# Editing an antibody against a BON domain-containing protein

Our target is a BON domain-containing protein from Bacteroidota, possibly just one domain of the full protein. The site we are looking at is largely helical, with loops and a short stretch of strand alongside.

Here is the target: MKGKIKIKVLEHLDKKWMNCFEGMEISYEGNNTILSGDIKDEAHLHGILNQIRDLNLKIISLNPSEK

And here is the antibody Fv we start from: VH: EVHLQQSGPELVKPGASVKMSCKTSGYTFDDAQMHWMKQSHGKSLEWIGGIVPAYGRTTYNQKFKVRATLTVGRSSSTAYMDLRSLTSEDSAVYYCVRHQYINGYFFYVWGAGTTVTVSS VL: DIVLTQSPGSLTVSLGQRATISCRASESVTDYGDNLLHWYQQKPGQSPKLLIYRASILEFGIPARFNGSGSGTDFALTINPVEADDVATYFCQQLLTQPKTFGGGTKLEIK

In silico complex, binder last:
């Protein structure tokens, strides 16, 4: 997958986490965190997902961003 | 060059506690996760837990959560593991492992290990 | 917990031959099209070293004679040709669910 994506995570992460996730920005939807950014390739995507899993964070959804 | 320097061997009695250290260099300490692994002699590895230094987040294998505490000294770029109420089953080599992800590449660096021997 | 079963427990091969090590997971370790399984090499007296991540991707500096394959529940590490430097114990690890678990190990020897 390449291009803009949004990853929804079950938990409100402080914005100080922004630099933890390569190429991603933090926003919120209710009490959940949205990680948004440009994915270079499949390896970049799975690196982000594995980093999320290593932190014991639950991935709610992963969707392409039309923008 | 990334380097993880672990503290020296520990010989302790049952019921004691140990606090072992993992001093790091060659990367930005706050930007990577630190994980701890146990390897009993002749056996496989067990994941103990992980910590993110910059954000204070920890996660633990439930098997170890009651007795293990992961902390960091950010100014000294050092990770610590405190293990309490030791028994002979805790005799093992304990590794610190830096987990970093750059452009989708996985960069895991292991320390040389701290040997803990619990003797009656 | 996801249980990883490695086979064989030990393996003896001649220099220049092929070695194949199996790792079977009690549940699928594939998520979002990614195989969340790593392979490690541990030489005698040393700490483990990551060889292969995401089932098939070689870590930086690992020679191409190491090859990882598989998906879902069935994975393999192939070493071809086997060299003297490959005497070690090999472990698989799953990363899909916590606790992250390891296989029991496979000891490779040269005859």
């Amino acid at each position: 997958m390449k291009g803009k994506i949004k990853i929804k995570v079950l938990e409100h992460l402080d914005k100080k986490w922004m630099n933890c996730f390569e190429g991603m920005e933090i926003s919120y939807e209710g009490n959940n965190t949205i990680l948004s950014g440009d994915i270079k390739d499949e390896a970049h995507l799975h690196g982000i997902l594995n980093q999320i899993r290593d932190l014991n964070l639950k991935i709610i959804s992963l969707n392409p961003s039309e923008k | 060059e990334v380097h993880l320097q672990q503290s020296g061997p520990e010989l302790v009695k049952p019921g004691a506690s140990v606090k072992m250290s993992c001093k790091t260099s060659g990367y930005t300490f706050d930007d990577a996760q630190m994980h701890w692994m146990k390897q009993s002699h002749g056996k496989s590895l067990e994941w103990i837990g992980g910590i993110v230094p910059a954000y204070g987040r920890t996660t633990y294998n439930q098997k170890f959560k009651v007795r293990a505490t992961l902390t960091v000294g950010r100014s000294s770029s050092t990770a610590y593991m405190d293990l309490r109420s030791l028994t002979s089953e805790d005799s093992a080599v304990y590794y610190c492992v830096r987990h970093q992800y750059i452009n989708g590449y996985f960069f895991y660096v292991w320390g040389a290990g701290t040997t803990v021997t619990v003797s009656s | 917990d996801i249980v990883l079963t490695q086979s064989p427990g030990s393996l003896t091969v001649s220099l220049g031959q092929r070695a194949t090590i199996s790792c079977r997971a009690s549940e699928s370790v594939t998520d979002y099209g990614d195989n969340l399984l790593h392979w490690y090499q541990q030489k005698p007296g040393q700490s483990p070293k990551l060889l292969i991540y995401r089932a098939s991707i070689l870590e930086f500096g690992i020679p191409a004679r190491f090859n990882g394959s598989g998906s879902g529940t069935d994975f393999a590490l192939t070493i071809n040709p086997v060299e003297a430097d490959d005497v070690a114990t090999y472990f698989c690890q799953q990363l899909l669910t916590q606790p992250k678990t390891f296989g029991g190990g496979t000891k490779l020897e040269i005859k």

All structures and binding outcomes here are computed by a model, and none is measured. Heavy-chain residues carry the prefix H:, light-chain residues L:, and target residues no prefix. Numbering runs sequentially along each chain and follows no antibody scheme.

At the outset, the heavy chain meets the target around W17, D54 and L55, while the light chain lies over H46, L49 and R53. Each mutant is built on the best design so far, the incumbent, and compared with it.

## 1. L:L96T

With L:L96T in place, the target is predicted to be engaged about as well as by the starting design. This CDR-L3 leucine only grazes R53, and the smaller, polar threonine makes no consistent contact. A salt bridge appears between L:D34 and R53, but with no net benefit. We keep the leucine.

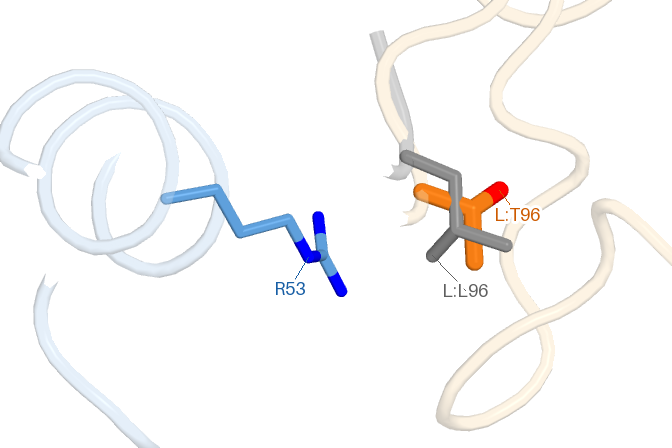
L:L96T beside R53, with the old side chain in gray, the new one in orange and target residues in blue. These views use one predicted model apiece and draw its polar contacts as dashes; the description keeps to bonds found in a majority of the models.

## 2. H:H35N/H99R

In the H:H35N/H99R mutant, predicted recognition of the target is poorer than in the incumbent. Both histidines, in CDR-H1 and CDR-H3 respectively, sit just within reach of D54. Arginine might seem a natural partner for that aspartate, but the model cannot place this mutant reliably, so we have no new contacts to explain the loss. Both edits are dropped.

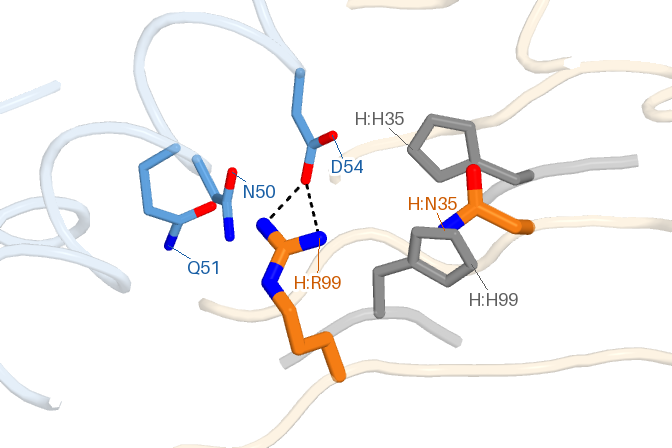
H:H35N and H:H99R near N50, Q51 and D54.

## 3. H:V52F

For the binder carrying H:V52F, modelled association with the target is favored over the incumbent. In CDR-H2, valine touches only L55, whereas phenylalanine also reaches W17, C20 and D54. The ring probably helps by covering more of this largely hydrophobic patch.

Elsewhere, H:Q33 gains a hydrogen bond to D54, L:R54 gains one to H46, and L:D34 pairs with R53, although H:R57 loses touch with L57. This mutant becomes the incumbent.

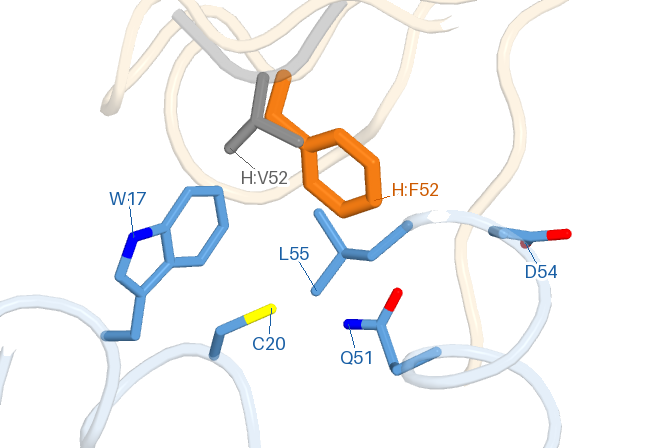
H:V52F among W17, C20, Q51, D54 and L55.

## 4. H:Y101K/F106W

After H:Y101K/F106W, predicted affinity is greatly reduced. In CDR-H3, H:Y101 lies against N50, Q51 and D54 and hydrogen-bonds to the last of these, while H:F106 rests on N50. The mutant has no trustworthy bound arrangement. Trading a broad ring for a flexible, charged lysine could be costly, and tryptophan could crowd the helix, but we cannot separate the two. We take neither.

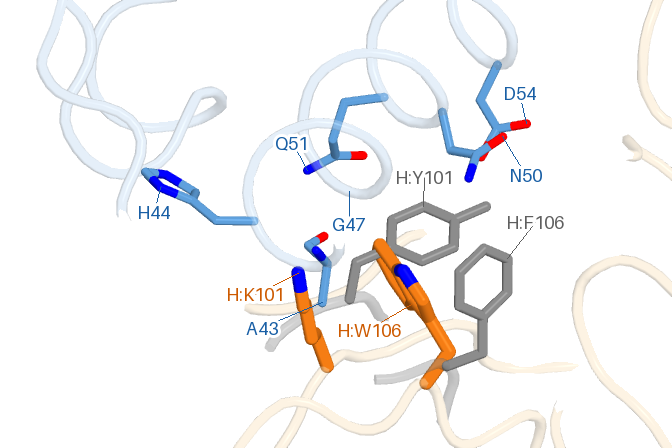
H:Y101K and H:F106W, laid onto the earlier design's pose, with A43, H44, G47, N50, Q51 and D54.

## 5. H:F52Y/Y101W

By the model's reckoning, the H:F52Y/Y101W mutant is a weaker binder than the incumbent. Tyrosine at H:52 keeps W17, D54 and L55 but loses C20. Tryptophan at H:101 retains N50 and the hydrogen bond to D54, while exchanging Q51 for G47. H:H99 also gains a hydrogen bond to D54.

Perhaps the added hydroxyl suits the hydrophobic patch poorly, or perhaps the larger ring at H:101 fits the helix less well. The incumbent stays.

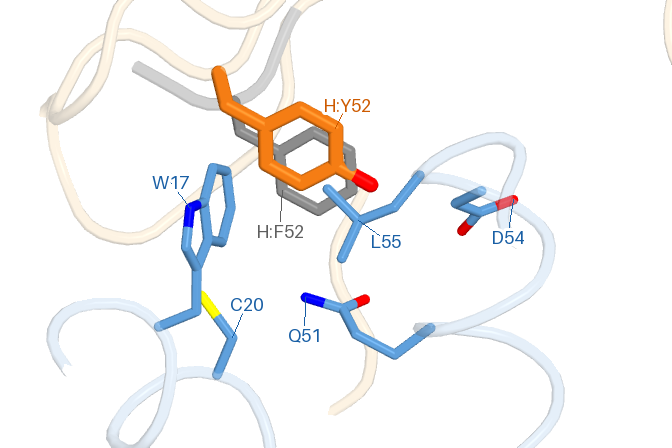
H:F52Y with W17, C20, Q51, D54 and L55.

## 6. L:R54L

With L:R54L in place, the model has the target engaged less well than by the incumbent. This CDR-L2 arginine both leans on H46 and hydrogen-bonds to it. Leucine preserves the touch but cannot make the bond, which suggests that the polar end of the side chain matters here. We keep the arginine.

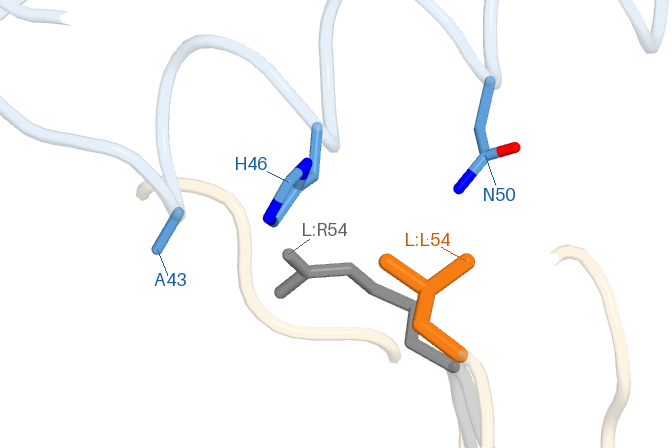
L:R54L near A43, H46 and N50.

## 7. L:L96M

In the L:L96M mutant, computed recognition is about equal to the incumbent's. Like threonine before it, the flexible methionine finds no lasting partner, and leucine's faint contact with R53 goes. The position seems to contribute little in this setting, and leucine remains.

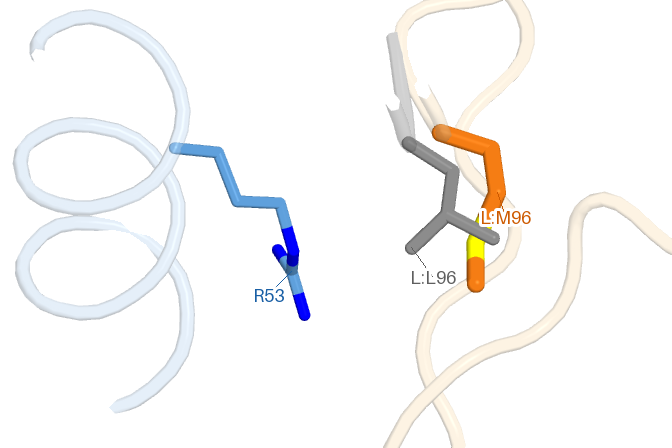
L:L96M beside R53.

## 8. H:Q33Y/F52W

For the binder carrying H:Q33Y/F52W, predicted association is strongly disfavored relative to the incumbent. In CDR-H1, H:Q33 hydrogen-bonds to Q51 and D54. Tyrosine gives up Q51 and bonds to the backbone of D54. Tryptophan at H:52 still covers W17, C20 and L55 but no longer meets D54.

Notice that the unedited H:Y101 also loses its hold on Q51 and D54. Two enlarged side chains may be too much for this region, though we cannot blame either alone. Both are discarded.

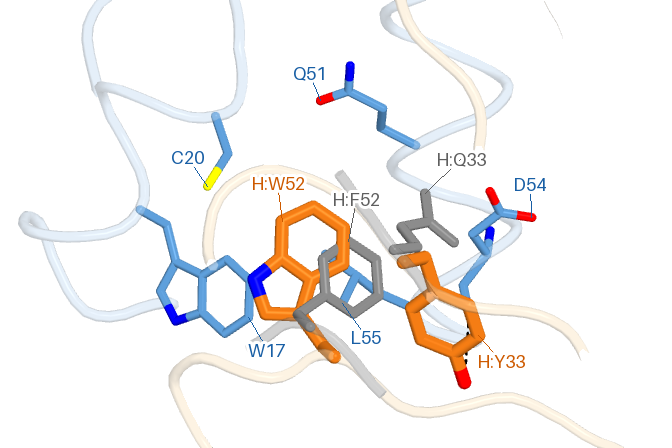
H:Q33Y and H:F52W with W17, C20, Q51, D54 and L55.

## 9. L:D31E/L36V

After L:D31E/L36V, modelled affinity is improved. Both positions are in CDR-L1, facing R53. Glutamate keeps the salt bridge that aspartate made, and its backbone now hydrogen-bonds to R53 too. Where leucine pressed against R53, the smaller valine only brushes it and N50.

L:L96 now settles against R53 and H:H99 bonds to D54, while H:Y101 gains G47 and stops resting on D54. A longer acid and a smaller neighbor may accommodate R53 better, but the credit belongs to the pair. We carry both forward in the new incumbent.

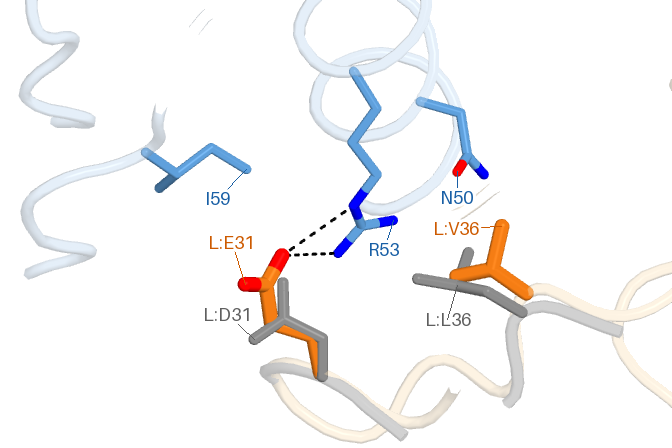
L:D31E and L:L36V with N50, R53 and I59.

## 10. H:H99R

By the model's reckoning, the H:H99R mutant binds about as well as the incumbent. Histidine's hydrogen bond to D54 becomes a salt bridge, with small packing changes nearby. The cost of partly burying a charge may offset the attraction.

Arginine is therefore tolerated here. That casts suspicion on H:H35N in the second mutant, although the background has since changed. We keep histidine.

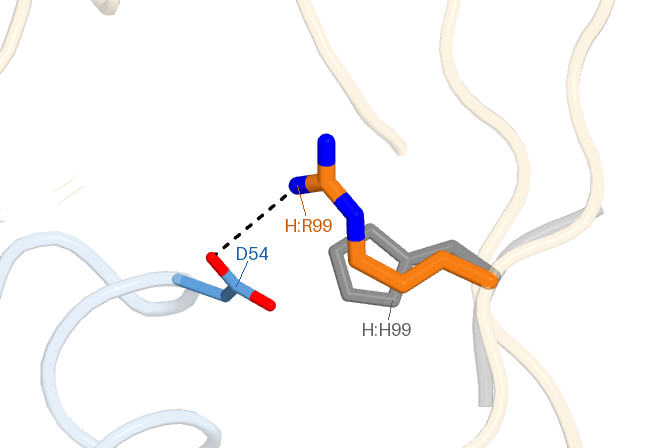
H:H99R beside D54.

## 11. H:R57K

With H:R57K in place, predicted engagement is about as good as the incumbent's. This CDR-H2 arginine forms a salt bridge with E11, lies against W17 and L55, and hydrogen-bonds to the L55 backbone. Lysine keeps only W17. The contacts do not explain why so much can go at so little cost. Arginine stays.

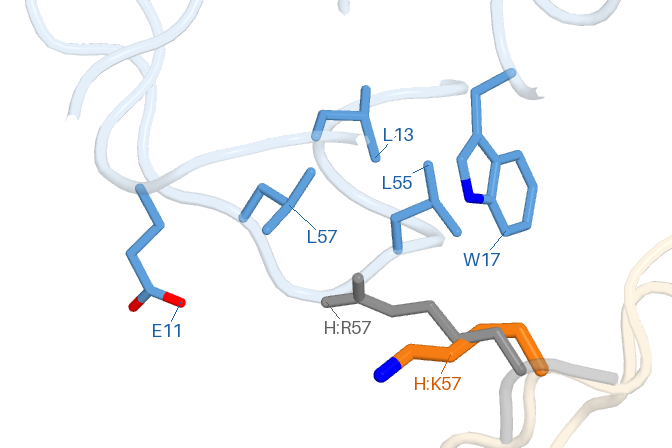
H:R57K with E11, L13, W17, L55 and L57.

## 12. L:Q98N

In the L:Q98N mutant, modelled recognition roughly matches the incumbent's. From CDR-L3, glutamine bonds to the D54 backbone and touches N56. The shorter asparagine merely skims R53, D54 and N56, so that bond appears dispensable. The edit is not kept.

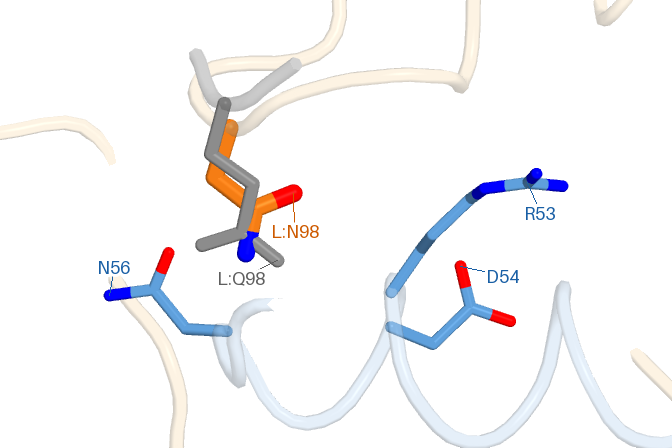
L:Q98N near R53, D54 and N56.

## 13. H:Y55F/L:G33S

For the binder carrying H:Y55F/L:G33S, computed association is on par with the incumbent. In CDR-H2, phenylalanine keeps tyrosine's contacts with K16 and W17 but loses C20. In CDR-L1, serine stays on the fringe of H46, as glycine did. H:F52 also loses C20, and H:H99 its bond to D54, so neither contact seems essential. We leave both edits behind.

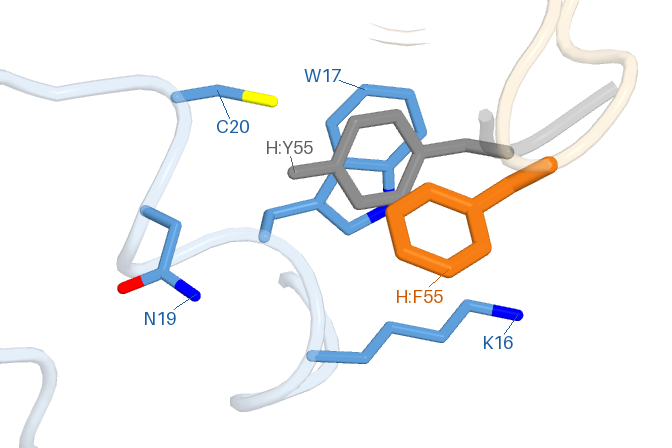
H:Y55F with K16, W17, N19 and C20.

## 14. H:F52A/N103Y

After H:F52A/N103Y, predicted affinity is essentially unchanged. Alanine gives up the ring's coverage and only grazes L55. In CDR-H3, tyrosine keeps asparagine's backbone hydrogen bond to E22 and adds packing against E22 and H44.

Meanwhile, H:Q33 trades its hydrogen bonds for contact with L55, and H:Y55 and H:R57 find backbone partners at C20 and N56. These gains may compensate for the missing ring, but neither edit is tested alone. The incumbent stands.

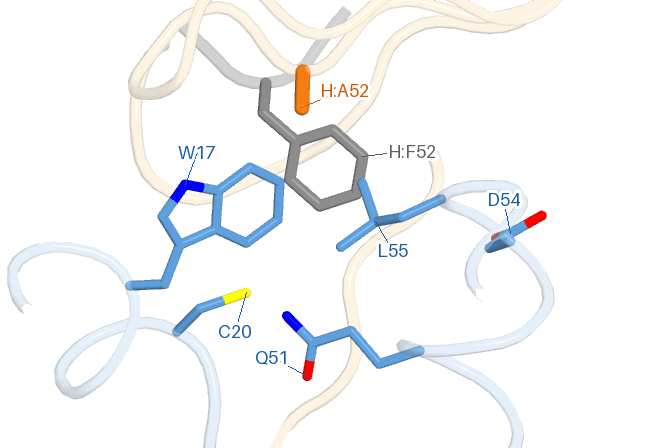
H:F52A with W17, C20, Q51, D54 and L55.

## 15. L:V36Q

By the model's reckoning, the L:V36Q mutant is about as good a binder as the incumbent. Where valine makes only faint contact, glutamine hydrogen-bonds to N50 and rests on R53. However, L:D34 loses its own bond to N50, H:H99 loses its bond to D54, and H:Y101 leaves G47. It looks like an even trade, and we keep valine.

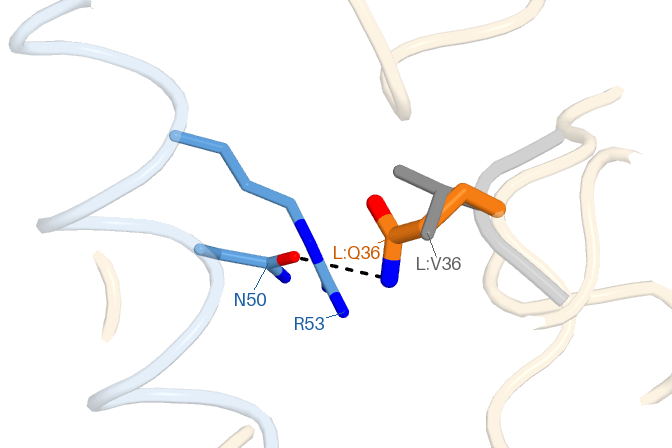
L:V36Q beside N50 and R53.

## What the predictions favor

The best design overall carries H:V52F and L:D31E/L36V. It is predicted to bind far better than the start, with moderate confidence in the modelled interface.

Here is its sequence: VH: EVHLQQSGPELVKPGASVKMSCKTSGYTFDDAQMHWMKQSHGKSLEWIGGIFPAYGRTTYNQKFKVRATLTVGRSSSTAYMDLRSLTSEDSAVYYCVRHQYINGYFFYVWGAGTTVTVSS VL: DIVLTQSPGSLTVSLGQRATISCRASESVTEYGDNVLHWYQQKPGQSPKLLIYRASILEFGIPARFNGSGSGTDFALTINPVEADDVATYFCQQLLTQPKTFGGGTKLEIK

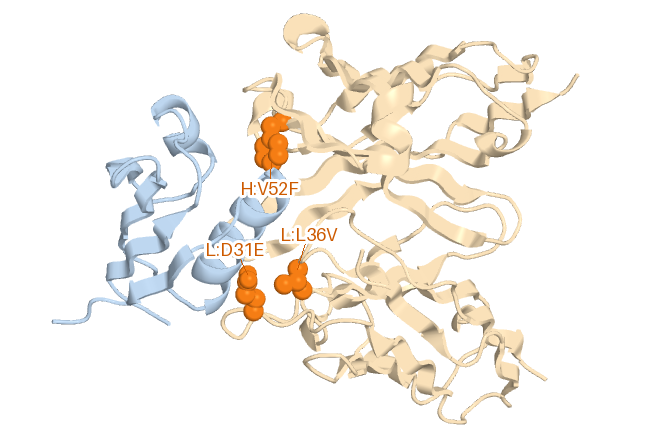
The final complex, with the target in pale blue, the binder in pale orange and side chains that differ from the start as orange spheres.

So what does this target want? Over W17, C20 and L55, the predictions favor phenylalanine at H:52, although alanine is tolerated in company with H:N103Y. Around R53, they favor acids at L:31 and L:34, with glutamate at L:31 paired with valine or glutamine at L:36. H46 seems to prefer a hydrogen-bonding side chain at L:54.

Along N50, Q51 and D54, the favored design keeps H:Q33 and H:Y101, with H:H99 and L:K100 offering D54 polar partners. L:Y32 covers the hydrophobic L49, I59 and L62, though it is never varied. There is some latitude at H:55, H:57, L:96 and L:98.

The predictions argue against leucine at L:54, against the H:H35N/H99R pair, and against the paired edits that enlarge the ring at H:52 or replace H:Y101. An extra hydrogen bond or salt bridge alone is no promise of better predicted binding, so always look at what the neighbors give up.